Researcher: Which surface of the head vertex assembly chaperone from unclassified Straboviridae does this nanobody cover?

Target: MTDKISKDQEIIKQAMSNVIQEMLIMLPDNTSHLVYILSLDMTSKGLKVEFNTLSEDRRDELAVHVEKCIMAQLEEITPKPKGIKKWLKLF

Starting nanobody: EVQLVESGGGLVQAGDSLRLSCTASGRTSSIAYAAWFRQAPGKEREFVSVIYRKTGSTDYADSVRGRFSISADSAKNTVYLQMNSLKPEDTAVYYCAVRERESGNTYYFGFPAYHWGQGTQVTVSS

Structure prediction before any mutation:
Amino acid sequence: MTDKISKDQEIIKQAMSNVIQEMLIMLPDNTSHLVYILSLDMTSKGLKVEFNTLSEDRRDELAVHVEKCIMAQLEEITPKPKGIKKWLKLF
Amino acid sequence: EVQLVESGGGLVQAGDSLRLSCTASGRTSSIAYAAWFRQAPGKEREFVSVIYRKTGSTDYADSVRGRFSISADSAKNTVYLQMNSLKPEDTAVYYCAVRERESGNTYYFGFPAYHWGQGTQVTVSS
């Protein structure tokens, strides 16, 4: 395990273990929805996230907000090497 | 595989309107939502607007709220962005993007998770 990509993946995995797994998401219609993150994994397709919610009819809207929340948390709690943002290609 | 084609960009003056179109083809049945992003020279790609397939709900970045309107024609697999009261700071390449749902509670996040169009240039002169 000596290449740069493997080291970046380890840094990201450590940061992901610190993401808050229970989230209360406010949607634009001022409704609140509880989301529980089951898993996060870095993959070639992007950050793979499993989450549960009782608000299944709003799941796609919640997914957009969960994405924003996770990316904000990762940016806030990761060390400041620019590699993490480049690896995630944050918005 | 999903392919996206944007059209409708151009050169306009401040205060003008433009309507962008994004037509999806290929495996479109799994698309959960469609969005517009934009990227000005030297800046990061930023969110503009989203429309959710299941509910028809929409949302907007604060910088465009009240001026831009997203809509869809599901019969044509087309998403539109109506841009009114254009300002020079709206100058950017506009990208259509869609996100698929792989399974019921699983999503992929980040730029690699979207299917992207080629982009269409919008230039607003003062």

Modeller: Mainly a strand, L47 to F51, which pairs with the nanobody's CDR3 loop, and a neighboring helix bearing acidic D60 and E67. Numbering is sequential along each chain, not by an antibody scheme. All structures and binding effects here are computed rather than measured.

Researcher: What does R101→F/Y114→F do in CDR3?

Modeller: R101 forms a salt bridge with target D60, while Y114 grazes target E67. The pair is predicted to weaken binding greatly. F101 rests against D60 but cannot balance its charge, a plausible cost, and F114 has no lasting contact.

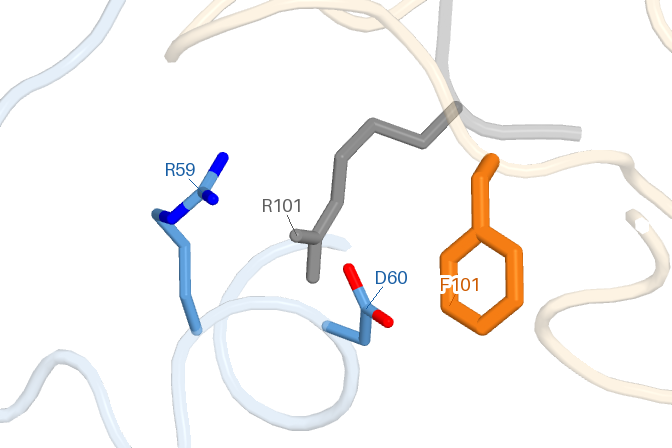
R101→F beside target R59 and D60, with the old side chain gray, the new orange and target residues blue. In every panel, a dashed line is a polar contact in that particular model; the text counts only contacts that most of the models share.

Researcher: And S57→R, in CDR2?

Modeller: S57 only brushes target E61. The substitution is predicted to be beneficial, and this candidate becomes the parent for further changes. The longer arginine reaches target D29, forming a salt bridge that may outweigh lying against positive target R58.

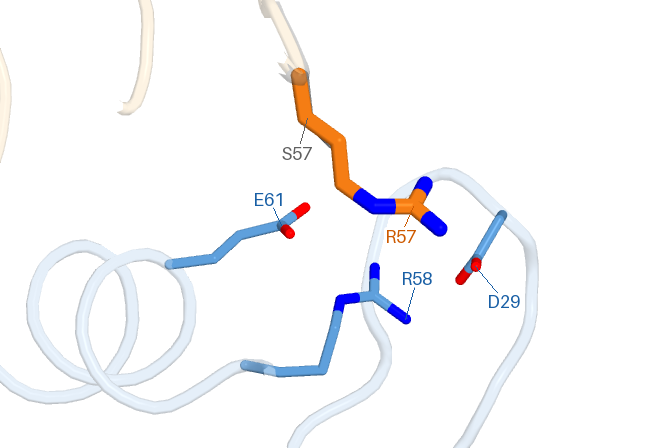
S57→R near target D29, R58 and E61.

Researcher: What about R101→E/T106→L/A113→L?

Modeller: R101 pairs with target D60, T106 leans on target K48, and A113 skims target K45. The calculation strongly disfavors the candidate. No reliable placement emerges; repulsion between E101 and D60 is one possible cause.

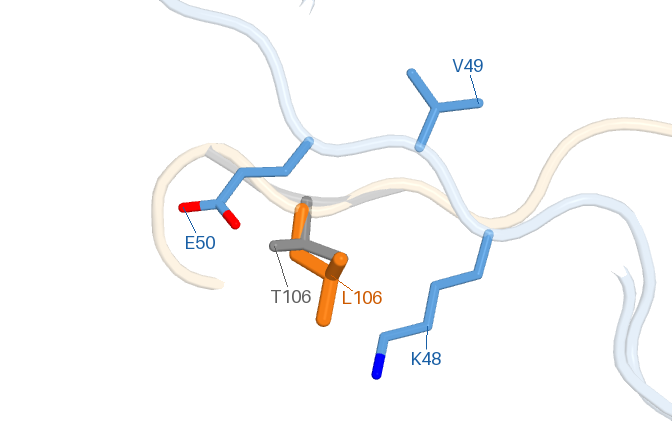
T106→L near target K48, V49 and E50.

Researcher: F111→D alone?

Modeller: F111 lies against target K89. The change is predicted to be neutral, so the parent stays. Aspartate finds no steady partner, suggesting that the ring contributes little here.

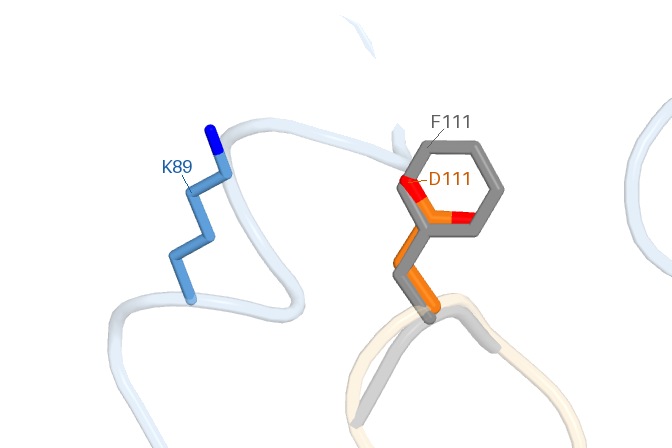
F111→D beside target K89.

Researcher: How does R101→Y/F111→V fare?

Modeller: R101 contacts target R59 and D60, and F111 target K89. The modelled interface deteriorates. V111 gains a backbone hydrogen bond with target W87 and touches target L90, but Y101 hardly reaches D60. The lost salt bridge may outweigh those gains.

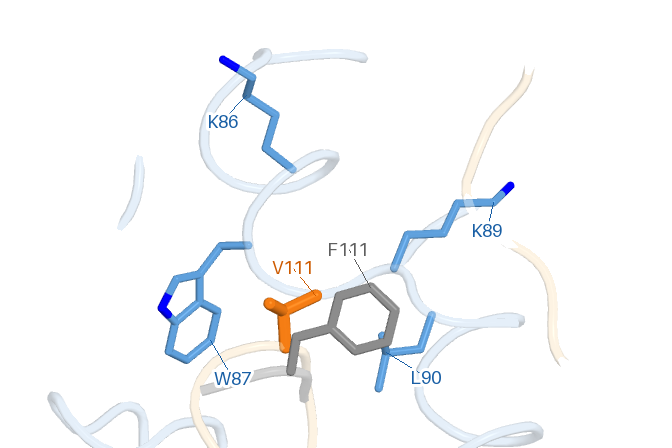
F111→V near target W87, K89 and L90.

Researcher: And R101→E/G104→W?

Modeller: R101 pairs with target D60, while G104 grazes target R59. Together the substitutions are predicted to destabilize the complex. W104 lies against R59 and makes a backbone hydrogen bond to it, but E101 puts a negative charge beside D60, probably turning attraction into repulsion.

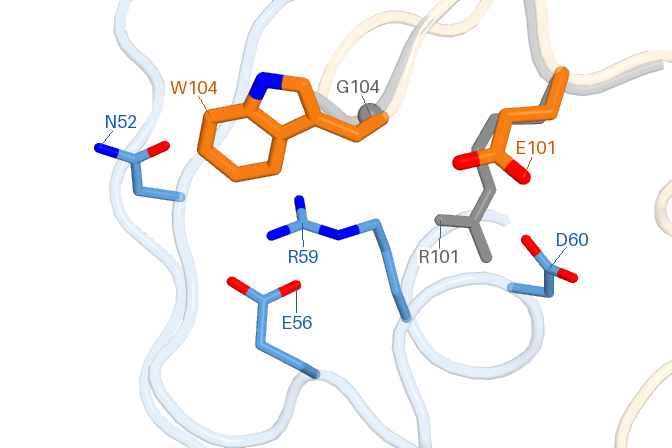
R101→E/G104→W near target R59 and D60.

Researcher: What happens with Y107→N/Y114→F?

Modeller: Y107 pairs backbones with target V49, contacts target F51, R59 and A63, and hydrogen-bonds to target D60; Y114 brushes target E67. This candidate is predicted to strengthen binding and becomes the parent. N107 keeps the V49 and F51 contacts and hydrogen-bonds to R59, while F114 has no steady partner. Binder N105 also bonds to R59, and binder E44 gains a salt bridge with target K85. These polar contacts may explain the gain, though neither substitution can be credited alone.

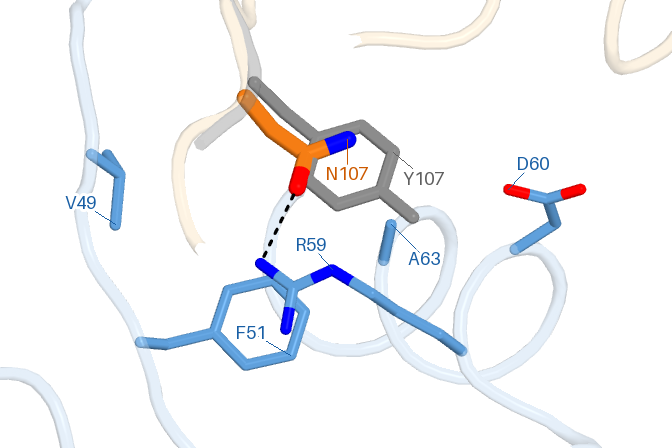
Y107→N among target V49, F51, R59 and D60.

Researcher: What of A32→N/N105→G/F109→K?

Modeller: A32, in CDR1, skims target D60, and N105 hydrogen-bonds to target F51, N52 and R59. F109 pairs backbones with target L47 and nestles among target V49, A63, V66 and E67. The set is predicted to be severely deleterious. The nanobody has no dependable position, perhaps because lysine's charge suits that largely nonpolar patch poorly.

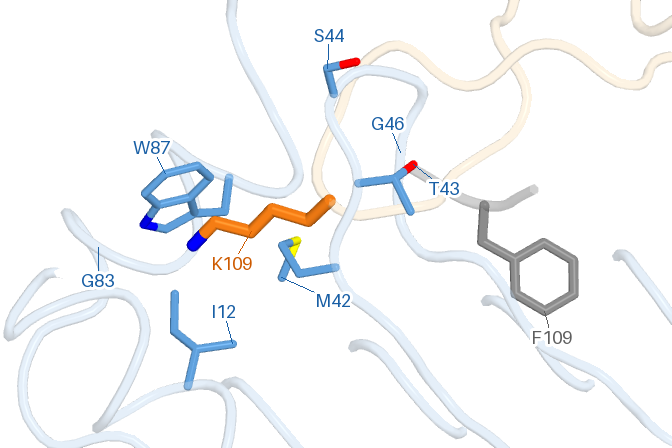
F109→K, with the variant overlaid on the parent's pose, near target M42, S44 and W87.

Researcher: And Y52→H/T106→L/P112→W?

Modeller: Y52, in CDR2, covers target D60, E61 and V64. T106 touches target K48, and P112 target G46, L88 and L90. Binding is predicted to weaken sharply. With no trustworthy arrangement to inspect, reduced helix coverage and crowding by tryptophan are only guesses.

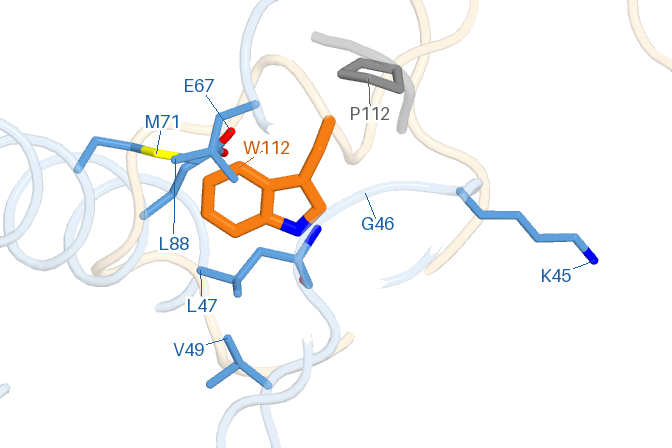
P112→W, with the variant overlaid on the parent's pose, near target G46, L47 and L88.

Researcher: How about T106→S/F109→Y/A113→P?

Modeller: T106 meets target K48, F109 occupies the patch between strand and helix, and A113 grazes target K45. This is heavily disfavored by the calculation. The binding geometry is unresolved; burying tyrosine's hydroxyl or constraining the loop with proline could each be costly.

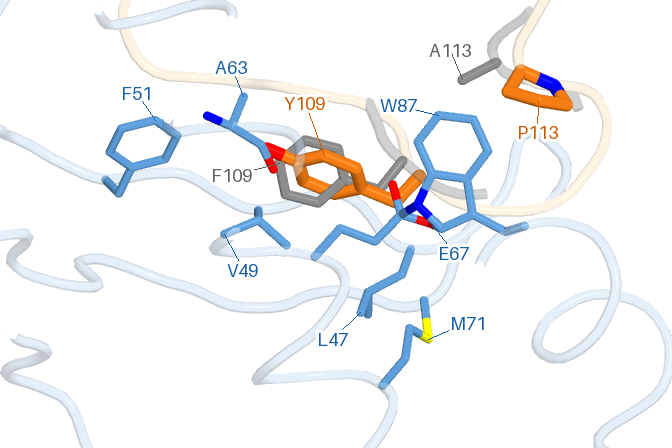
F109→Y/A113→P near target L47, V49, A63 and E67.

Researcher: What does N107→Y/F111→I/A113→G do?

Modeller: N107 contacts target V49, F51 and R59, F111 contacts target L88, K89 and F91, and A113 brushes target K45. The modelled interface improves, making this the parent. The restored tyrosine regains target A63 and D60, I111 pairs backbones with K89, and G113 still only grazes K45. Binder E102 gains a salt bridge with K45, though binder E44 loses its own. Glycine's flexibility may help the loop settle, but the three effects cannot be separated.

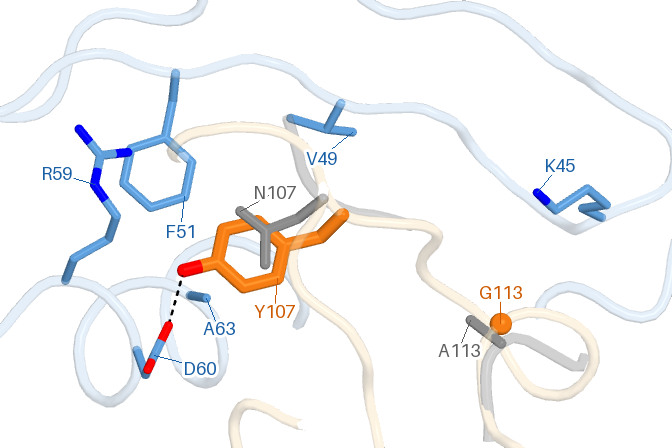
N107→Y/A113→G near target K45, F51, D60 and A63.

Researcher: And R57→S?

Modeller: In this parent, R57 lies against target R58 without the bridge to target D29. The reversal is predicted to be neutral, and arginine stays. Serine makes no lasting contact, so arginine's earlier advantage seems to depend on context.

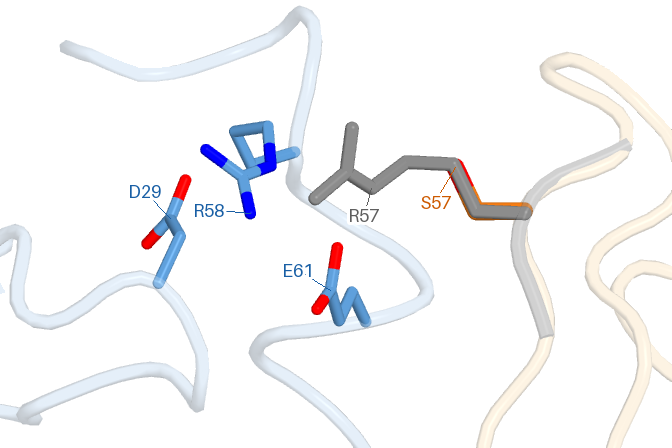
R57→S near target D29, R58 and E61.

Researcher: What about N105→P/G110→Y?

Modeller: Both make backbone hydrogen bonds, N105 to target F51 and G110 to target E67. The pair is predicted to destabilize the complex markedly. The nanobody shifts, P105 loses contact, and Y110 lies against target K45 and K48. Proline lacks the amide hydrogen used in strand pairing, and tyrosine may not fit where glycine does.

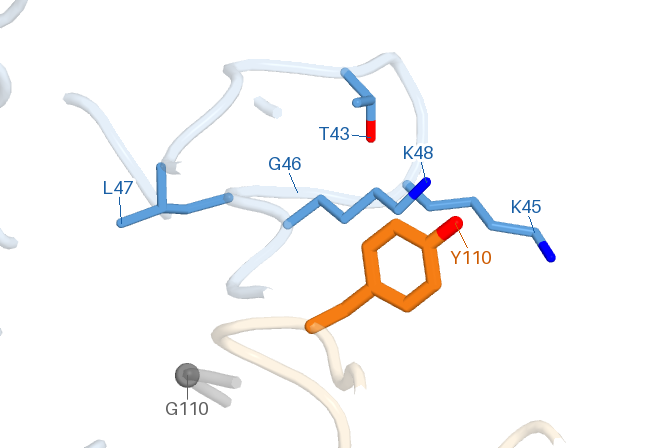
G110→Y, with the parent overlaid on the new pose, near target K45 and K48.

Researcher: And Y107→I/Y108→A?

Modeller: Y107 contacts target V49, F51, A63 and D60, while Y108 rests on target K45 and K48. The modelled interface deteriorates substantially. I107 keeps the strand pairing but loses the D60 hydrogen bond, A108 scarcely reaches the target, and binder E102 loses its salt bridge. Removing both rings probably leaves the loop less supported.

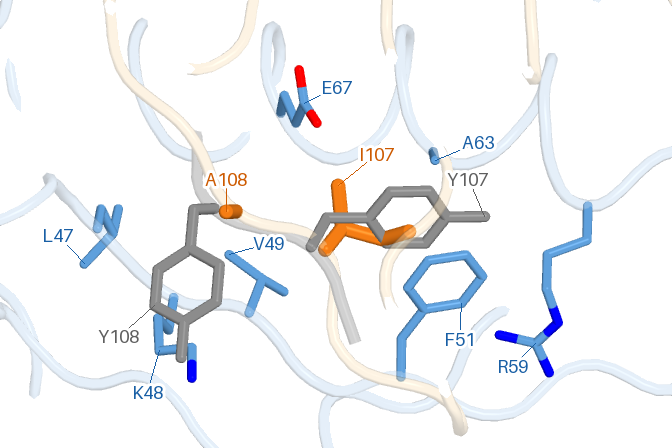
Y107→I/Y108→A near target K48, V49, F51 and E67.

Researcher: D59→T, in CDR2?

Modeller: Binder D59 just brushes target P28. The change is predicted to be neutral and is not kept. Threonine has no steady contact, as might be expected at the interface's edge.

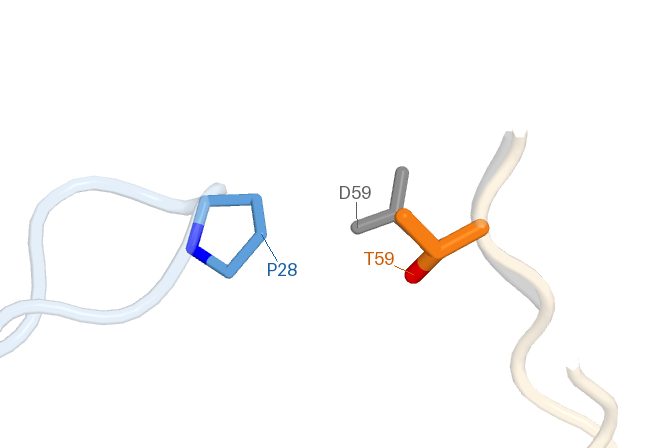
D59→T beside target P28.

Researcher: How does R101→L/N105→T/F109→N fare?

Modeller: R101 contacts target R59 and D60, N105 target E50 and F51, and F109 the patch around target V49. The candidate is predicted to be highly deleterious. No convincing complex emerges, plausibly because a salt bridge and aromatic packing disappear together.

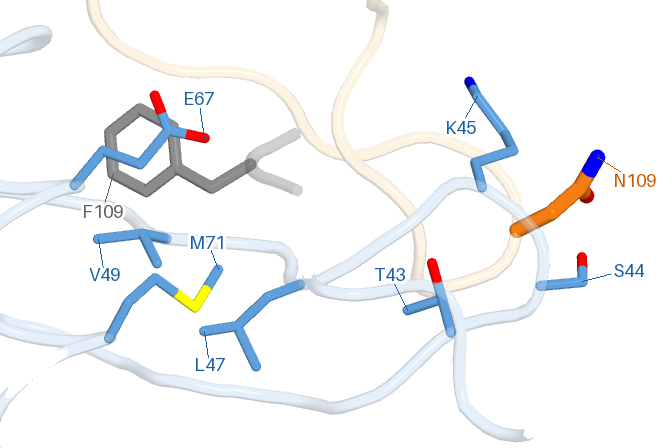
F109→N, with the variant overlaid on the parent's pose, near target L47, V49 and E67.

Researcher: Which design comes out best?

Modeller: The one carrying S57→R/F111→I/A113→G/Y114→F. It is predicted to bind far better than the start, with a confidently modelled interface.

Final nanobody: EVQLVESGGGLVQAGDSLRLSCTASGRTSSIAYAAWFRQAPGKEREFVSVIYRKTGRTDYADSVRGRFSISADSAKNTVYLQMNSLKPEDTAVYYCAVRERESGNTYYFGIPGFHWGQGTQVTVSS

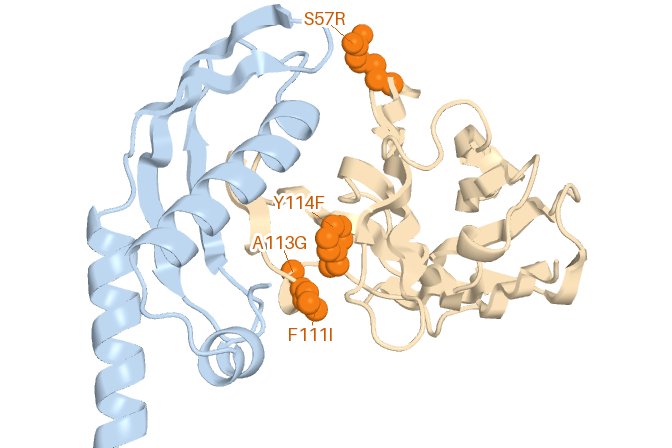
The final complex, with the target pale blue, the binder pale orange and side chains differing from the start as orange spheres.

Researcher: What does this target want from a binder?

Modeller: The predictions favor a CDR3 whose backbone at 105, 107 and 109 pairs with target F51, V49 and L47. Around that, they favor phenylalanine at 109 on the nonpolar patch, tyrosine at 108 against the target's lysines, glycine at 110, and arginine at 101 facing target D60. Binder Y33 and Y52 cover the helix, while binder R99 and E102 pair with target E67 and K45, though none is tested alone. Binder position 107 accommodates tyrosine or asparagine, and 57, 59 and 111 appear tolerant.

The calculation disfavors candidates that replace binder R101, make 109 more polar, remove both tyrosines at 107 and 108, or combine proline at 105 with bulk at 110. Each of these warnings is inferred from substitutions made together.